The surface that this antibody Fv covers on the Pegunavirus minor tail protein is formed by strands and neighbouring loops, and it mixes charged side chains with aromatic and aliphatic ones. All structures and binding effects described here are computed rather than measured.

The target sequence is: MSGSGSTDMHRASSVELYGGPLDGERRVVPDTQHELTVWTPICPLPGEKPGLYRSQPHKYVRQRDEPWLFSYVTDQAASR

The starting design is: VH: QVQLQESGPGLVKPSETLSLTCTVSGFSVSLRDWHWVRQAPGKGLEWLGVIERRGTTYYNTPFTSRLTISVDTSKNQFSLKLSSVTAADTAVYYCARSFALVLDHWGQGTLVTVSS VL: EIVLTQSPDFQSVTPKEKVTITCRASQSVGSYLHWYQQKPDQSPKLLIKHASYLVSGIPSRFSGSGSGTDFTLTINSLEAEDAATYYCQQSFTELYTFGQGTKLEIK

A model of the two together, with the target as the first chain:
């Protein structure tokens, strides 16, 4: 039995990210998905060796009244 | 209270450059995306292009070689230049703002006539 | 290029009647389809965003429906001030397009 490939729960739509580092970018996101985390690289600290890969998360949450829009979440990690 | 106002010459000679400015009041031009739309007399709306708040421009295909949209943040304005105009470019030109991919505010429009 | 085709091009209608205007896209635009009203000698005004979301300040007699390729604007009880040209517009791609317009007149 193959997976369910043709139902409405597998639809994806383009959304706009609002605020934060990815402000104005568009992503294709499944309609059932209500959160999006995007990881971006962090510049190496002074003295760090080349090839050390660090990244930080940026969280966006689908707006209930405007489902084409994901707004930036400033959580406690972003507030540190 | 956001207001958009088009300004520029109402008459442009063929082969010259049509140049318009949209002055934005009550809102910072750097926070949204800004569009030009035109309407030939008796005809429908034609989208010309956009400058997005991150600086990227997109132009409607027939205009890619002739159209430039730019922003002047110090004056809170954005502008349109359309080169090599002909009578077919005679239209009312509207500036508009978009947010979340919807044109939510429009200027009053300004008629530009291309004639010798 | 996504082509939007409205129907009808023109309609003469009696006040208080229900009016339906359709917009068909040449390919799916999801819910990125918006409706504008333009009265003579005026700028367009946004009525409905994202297929079905009524803009604040717009009368509740206006409604929108549809997704994908087939969209409808409905005016449930036409008022005289609704005489205007109506446009659909898609923003699914970075190259926006408008429908050709539907002109409503009052009988």
């Amino acid at each position: 039995m193959s997976g369910s490939g043709s139902t409405d729960m597998h639809r994806a739509s383009s959304v706009e990210l609002y605020g934060g580092p990815l402000d104005g970018e568009r992503r294709v996101v499944p309609d059932t998905q209500h959160e999006l985390t995007v990881w971006t690289p962090i510049c190496p600290l002074p003295g760090e060796k080349p090839g050390l890969y660090r990244s930080q998360p940026h969280k966006y949450v689908r707006q209930r009244d405007e489902p084409w829009l994901f707004s930036y979440v400033t959580d406690q990690a972003a507030s540190r | 209270q956001v207001q958009l106002q088009e300004s520029g010459p109402g008459l442009v000679k063929p082969s010259e450059t049509l140049s318009l400015t949209c002055t934005v009041s009550g809102f910072s031009v750097s926070l949204r995306d800004w569009h030009w739309v035109r309407q030939a007399p008796g005809k429908g709306l034609e989208w010309l292009g956009v400058i997005e708040r991150r600086g990227t421009t997109y132009y409607n295909t027939p205009f890619t070689s002739r159209l430039t949209i730019s922003v002047d943040t110090s004056k809170n304005q954005f502008s349109l230049k359309l080169s090599s105009v002909t009578a077919a470019d005679t239209a009312v030109y509207y500036c508009a703002r978009s947010f979340a991919l919807v044109l939510d505010h429009w200027g009053q429009g300004t008629l530009v006539t291309v004639s010798s | 290029e996504i082509v939007l085709t409205q129907s009808p091009d023109f309609q003469s209608v009696t006040p208080k009647e229900k009016v339906t205007i359709t917009c068909r896209a040449s390919q799916s635009v999801g819910s990125y389809l918006h409706w504008y009203q333009q009265k003579p000698d005026q700028s367009p005004k946004l009525l409905i965003k994202h297929a079905s979301y009524l803009v604040s300040g717009i009368p509740s007699r206006f409604s929108g429906s549809g997704s994908g390729t087939d969209f409808t604007l409905t005016i449930n009880s036409l008022e005289a001030e609704d005489a205007a040209t109506y446009y659909c517009q898609q923003s699914f791609t970075e190259l926006y397009t408008f429908g050709q317009g539907t002109k409503l007149e009052i009988k």

Numbering runs sequentially along each chain. Binder residues are marked heavy or light, and unmarked residues belong to the target. Each candidate is made from and compared with the reference, the best design so far.

The first candidate combines light S91→D and light E94→A in CDR-L3, where the serine backbone hydrogen-bonds to R26 and the glutamate grazes it. It is predicted to be a weaker binder than the starting design, which remains the reference. No reliable complex emerges, so contacts cannot explain the loss.

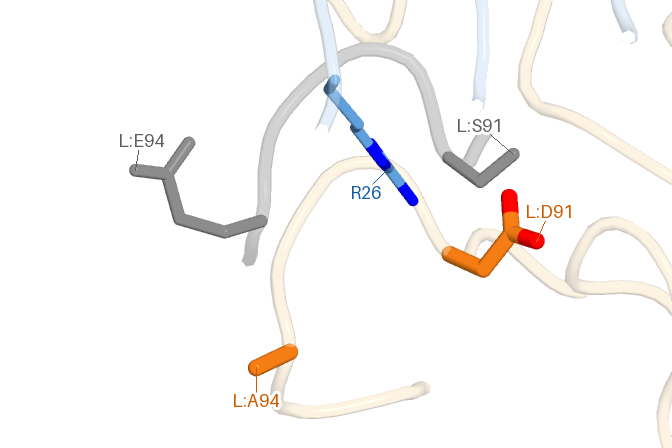
Light S91→D and light E94→A lie beside target R26, with old side chains gray, new ones orange and the target blue. Here and below, any dashes link polar atoms that lie close in one sampled model; only those that persist from model to model count as bonds in the text.

Heavy R32→W and heavy R53→Y replace a CDR-H1 arginine that brushes Y18 and a CDR-H2 arginine salt-bridged to E16 and D23. The pair compromises predicted affinity and is set aside. Its placement is uncertain, but removing positive charge near acidic residues is a plausible cause.

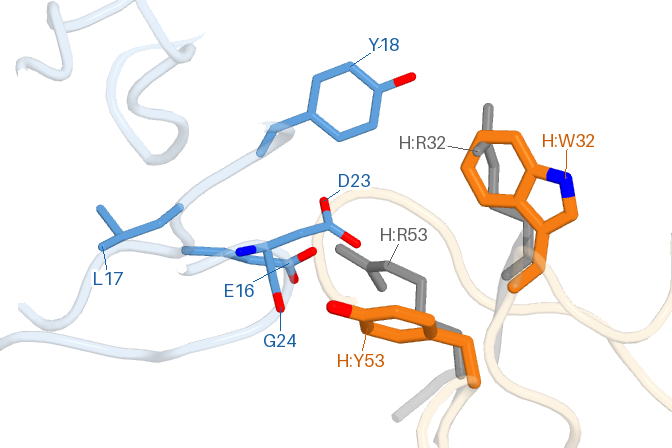
Heavy R32→W and heavy R53→Y are overlaid on the reference pose near target E16, Y18 and D23.

Heavy R53→K alters the same salt-bridging residue, while light F92→E replaces a CDR-L3 residue whose backbone bonds to R26. This candidate is predicted to bind more avidly and becomes the reference. The lysine engages both the carboxylate and backbone of D23, whereas the glutamate finds no lasting partner. The binder also shifts, pairing heavy R32 with D23, and heavy D33 and heavy E52 with R26. These salt bridges may explain the gain, which cannot be assigned to either substitution alone.

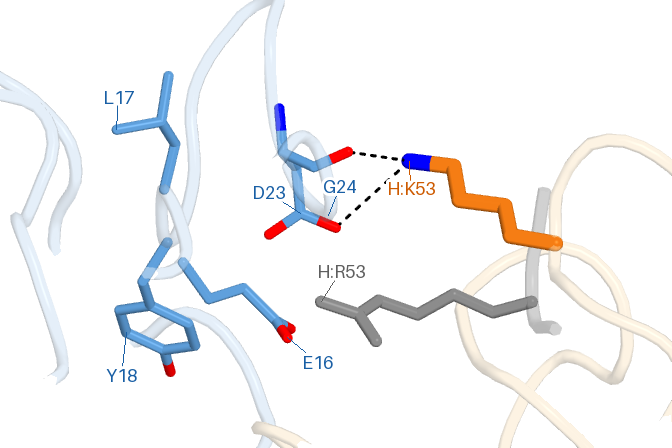
Heavy R53→K is shown with target E16, Y18 and D23.

Heavy L101→Y replaces a CDR-H3 leucine resting against R26. The calculations indicate that it favors complex formation, and it is carried forward. The tyrosine hydrogen-bonds to the backbone of S14, V15 and E16 and to the S14 side chain, and packs against all three, R26 and W68. A large ring with a polar tip appears to suit this strand, outweighing the loss of both salt bridges to R26.

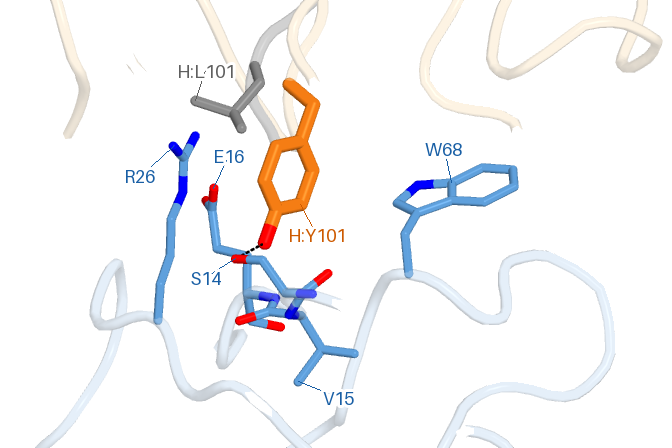
Heavy L101→Y is shown among target S14, V15, E16, R26 and W68.

Heavy Y101→D exchanges that tyrosine, and light Y53→K replaces a CDR-L2 ring lying against W68. The modelled hold on the target is far looser, and the reference stands. No dependable pose results. Two aromatic contacts are presumably forfeited, and the aspartate may repel E16.

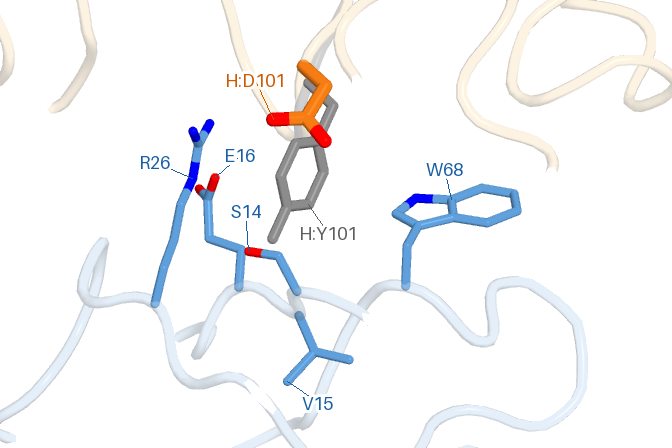
Heavy Y101→D is overlaid on the reference pose near target S14, E16, R26 and W68.

Light Y32→S shortens a CDR-L1 residue that bonds to the S14 backbone and touches W68. The model suggests lower affinity than before, so the tyrosine stays. Serine makes no persistent contact, probably for lack of reach, and heavy Y101 also loses its packing against W68.

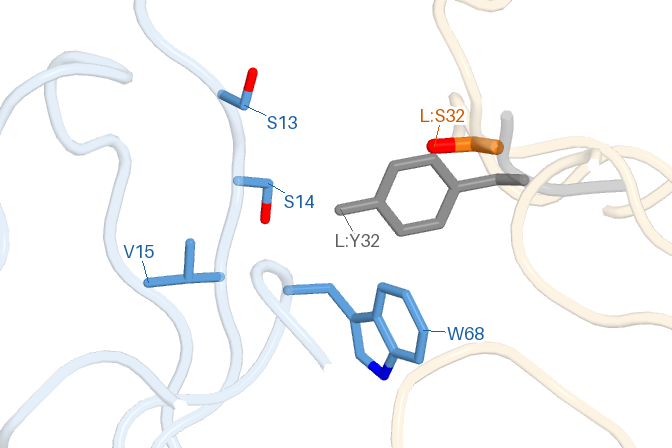
Light Y32→S is shown with target S13, S14 and W68.

Heavy R54→Q replaces a CDR-H2 arginine salt-bridged to E25, and heavy A100→G trims a CDR-H3 alanine that touches L69 and bonds through its backbone to E16. This candidate is predicted to be the stronger binder and becomes the reference. The glutamine has no stable partner, the glycine keeps only the backbone bond, and heavy F99 now packs against E16. Removing the methyl group may let the loop settle closer, although neither substitution is tested alone.

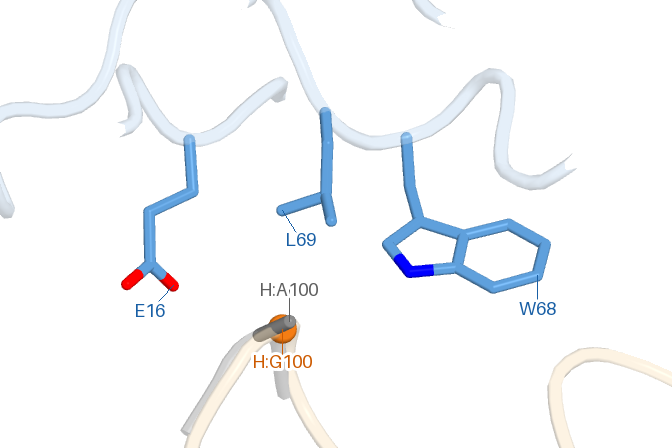
Heavy A100→G is shown with target E16, W68 and L69.

Heavy G100→A and heavy Y101→L restore the starting residues in place of the glycine bonded to E16 and the tyrosine spanning S14 to E16. Together they severely compromise computed affinity and are dropped. Alanine regains L69 and heavy E52 pairs with R26 again, but leucine touches only R26. Lost contact along the strand is the likely cost of this combination.

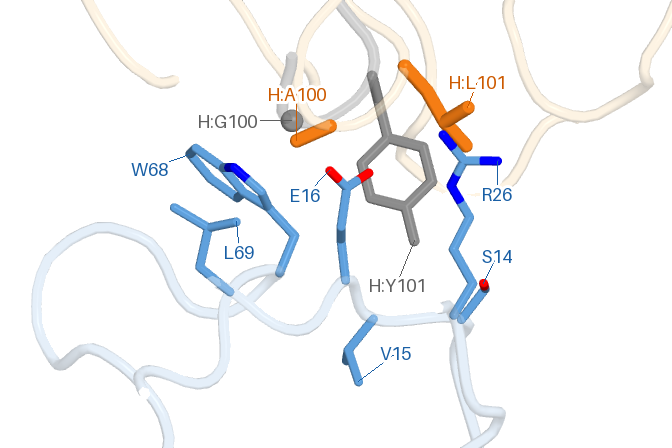
Heavy G100→A and heavy Y101→L are shown near target S14, E16, R26 and L69.

Heavy Y101→L is next paired with light Y32→S, replacing both tyrosines bonded to the S14 backbone. The candidate is predicted to bind about as well as the reference, which is retained. Here leucine packs along S14, V15 and E16 and bonds through its backbone to E16, while the serine only skims the strand. Light S31 and light E92 reach S13 and light S91 reaches R26, but bonds to D23 and E66 are lost. These exchanges may balance, and glycine at heavy 100 may be what lets leucine approach the strand.

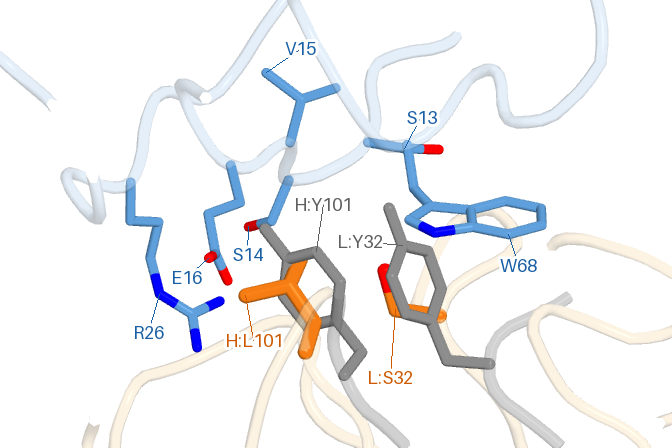
Heavy Y101→L and light Y32→S are shown with target S13 to E16, R26 and W68.

Light H50→K replaces a CDR-L2 histidine packed against W68. The calculations indicate that it strongly disfavors complex formation, and it is discarded. Without a trustworthy pose, one can only infer that a flexible, charged chain is a poor substitute for a ring beside tryptophan.

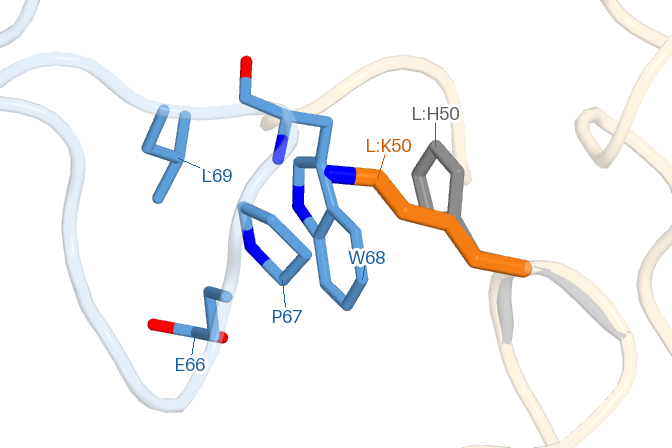
Light H50→K is overlaid on the reference pose near target E66, P67, W68 and L69.

Heavy D33→T alters a CDR-H1 residue in marginal contact with R26, and light K49→A truncates a framework lysine that pairs with E66 and touches W68. The predicted hold is much looser, and neither is kept. Threonine makes no regular contact, alanine retains only W68, and heavy Y101 loses its bond to the E16 backbone. The missing E66 salt bridge may contribute, though an earlier candidate loses it without net cost.

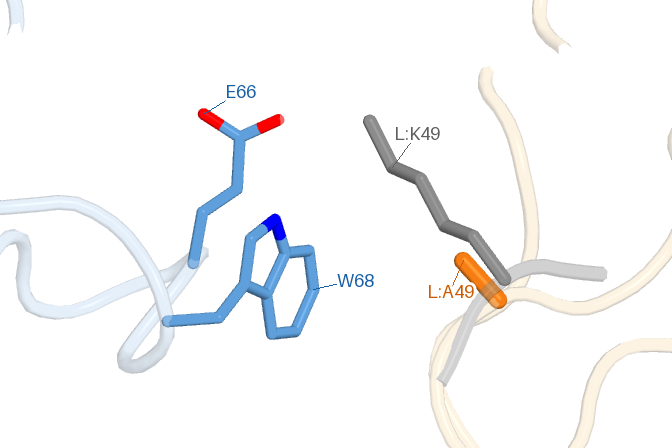
Light K49→A is shown with target E66 and W68.

Heavy R97→W replaces a CDR-H3 arginine bonded to the backbone of the terminal R80. The model puts affinity far lower than before, so the arginine remains. Tryptophan fails to engage the target, and although heavy K53 gains contact with G24, it loses the D23 backbone while heavy Y101 loses that of E16. The bulky ring seems to disturb the wider interface.

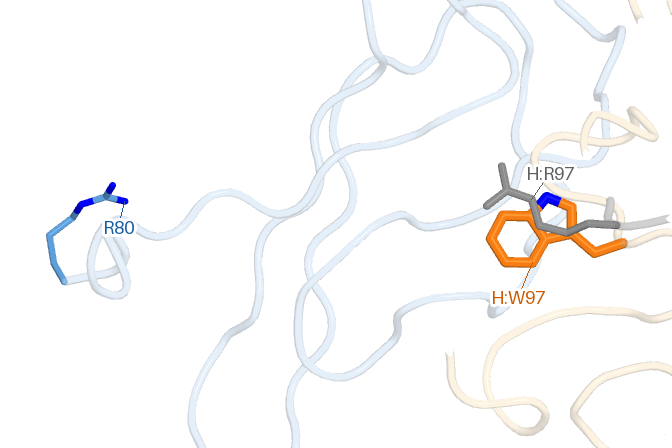
Heavy R97→W is shown with target R80.

Heavy R32→I replaces the arginine bonded to D23 and the S79 backbone, while light K49→E reverses the charge beside E66 and W68. This candidate is expected to be by far the weaker binder and is rejected. It cannot be placed reliably, but both substitutions plausibly spoil charge complementarity with acidic loops.

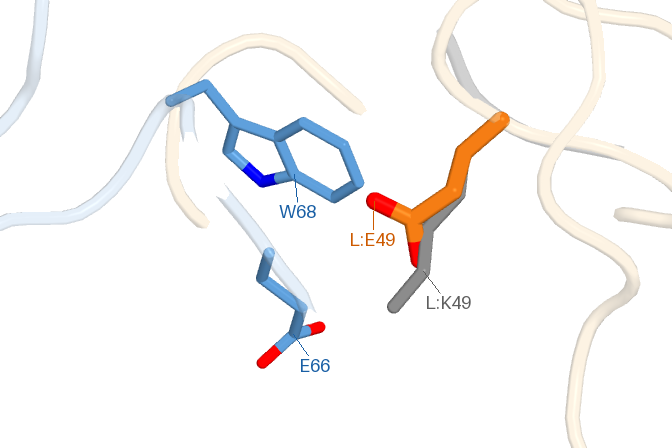
Light K49→E is overlaid on the reference pose near target E66 and W68.

Heavy G100→V enlarges the glycine bonded to E16, and light H50→D replaces the histidine against W68. The pair sharply reduces predicted affinity and is not retained. The binding mode is unresolved: valine may crowd the loop, aspartate may pack poorly against tryptophan, or both.

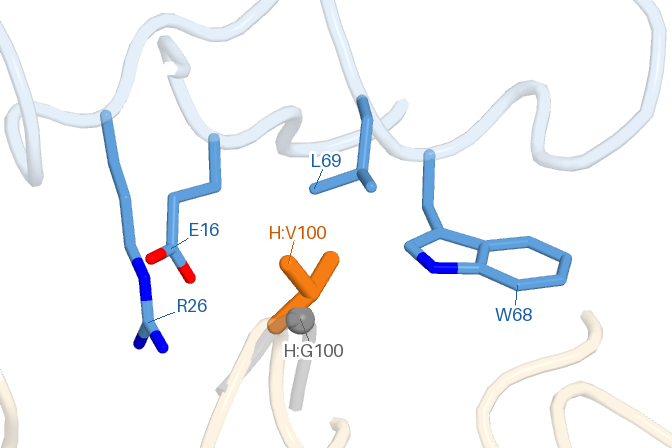
Heavy G100→V is overlaid on the reference pose near target E16, R26, W68 and L69.

Heavy T56→I changes a CDR-H2 residue with no sustained target contact. The candidate is expected to bind about as well as the reference, which stays. Isoleucine likewise remains clear of the target, probably explaining the indifference.

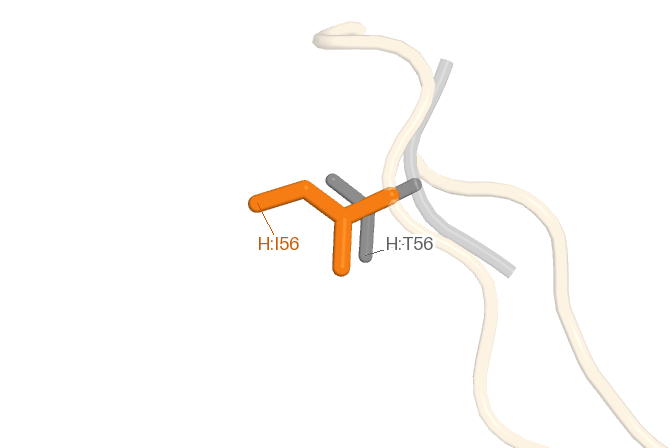
Heavy T56→I is shown with no target residue close enough to draw.

The best design overall carries heavy R53→K, heavy R54→Q, heavy A100→G, heavy L101→Y and light F92→E. It is predicted to bind far better than the starting design, with moderate confidence in the modelled interface.

Its sequence is: VH: QVQLQESGPGLVKPSETLSLTCTVSGFSVSLRDWHWVRQAPGKGLEWLGVIEKQGTTYYNTPFTSRLTISVDTSKNQFSLKLSSVTAADTAVYYCARSFGYVLDHWGQGTLVTVSS VL: EIVLTQSPDFQSVTPKEKVTITCRASQSVGSYLHWYQQKPDQSPKLLIKHASYLVSGIPSRFSGSGSGTDFTLTINSLEAEDAATYYCQQSETELYTFGQGTKLEIK

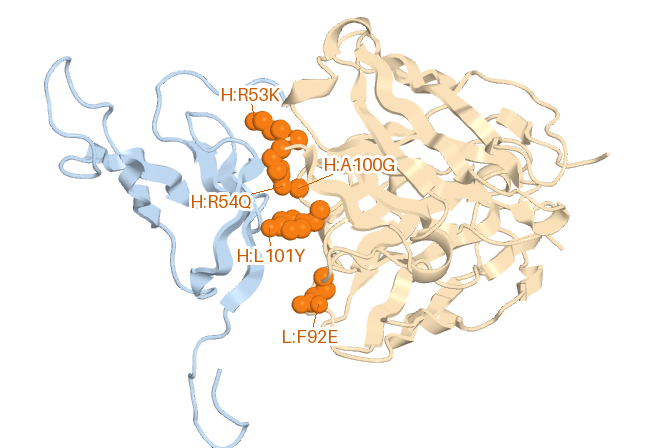
The whole complex shows the target in pale blue and the binder in pale orange, with substituted side chains as orange spheres.

The predictions favor a binder that lays CDR-H3 along the strand from S14 to E16, with phenylalanine at heavy 99 covering Y18 and L69, glycine at heavy 100, and tyrosine at heavy 101 supplying both packing and hydrogen bonds. Light Y32 supports the same strand, and leucine at heavy 101 matches tyrosine only in the candidate with heavy G100 and light S32. Around this centre, the preferred side chains are rings at light 50 and light 53 against W68, positive charges at heavy 32 and heavy 53 facing D23, lysine at light 49 facing E66, and arginine at heavy 97 reaching the R80 backbone. Although much of the evidence comes from paired substitutions, the predictions argue against removing or reversing these charges, enlarging heavy 100, or exchanging the rings around W68 for charged side chains.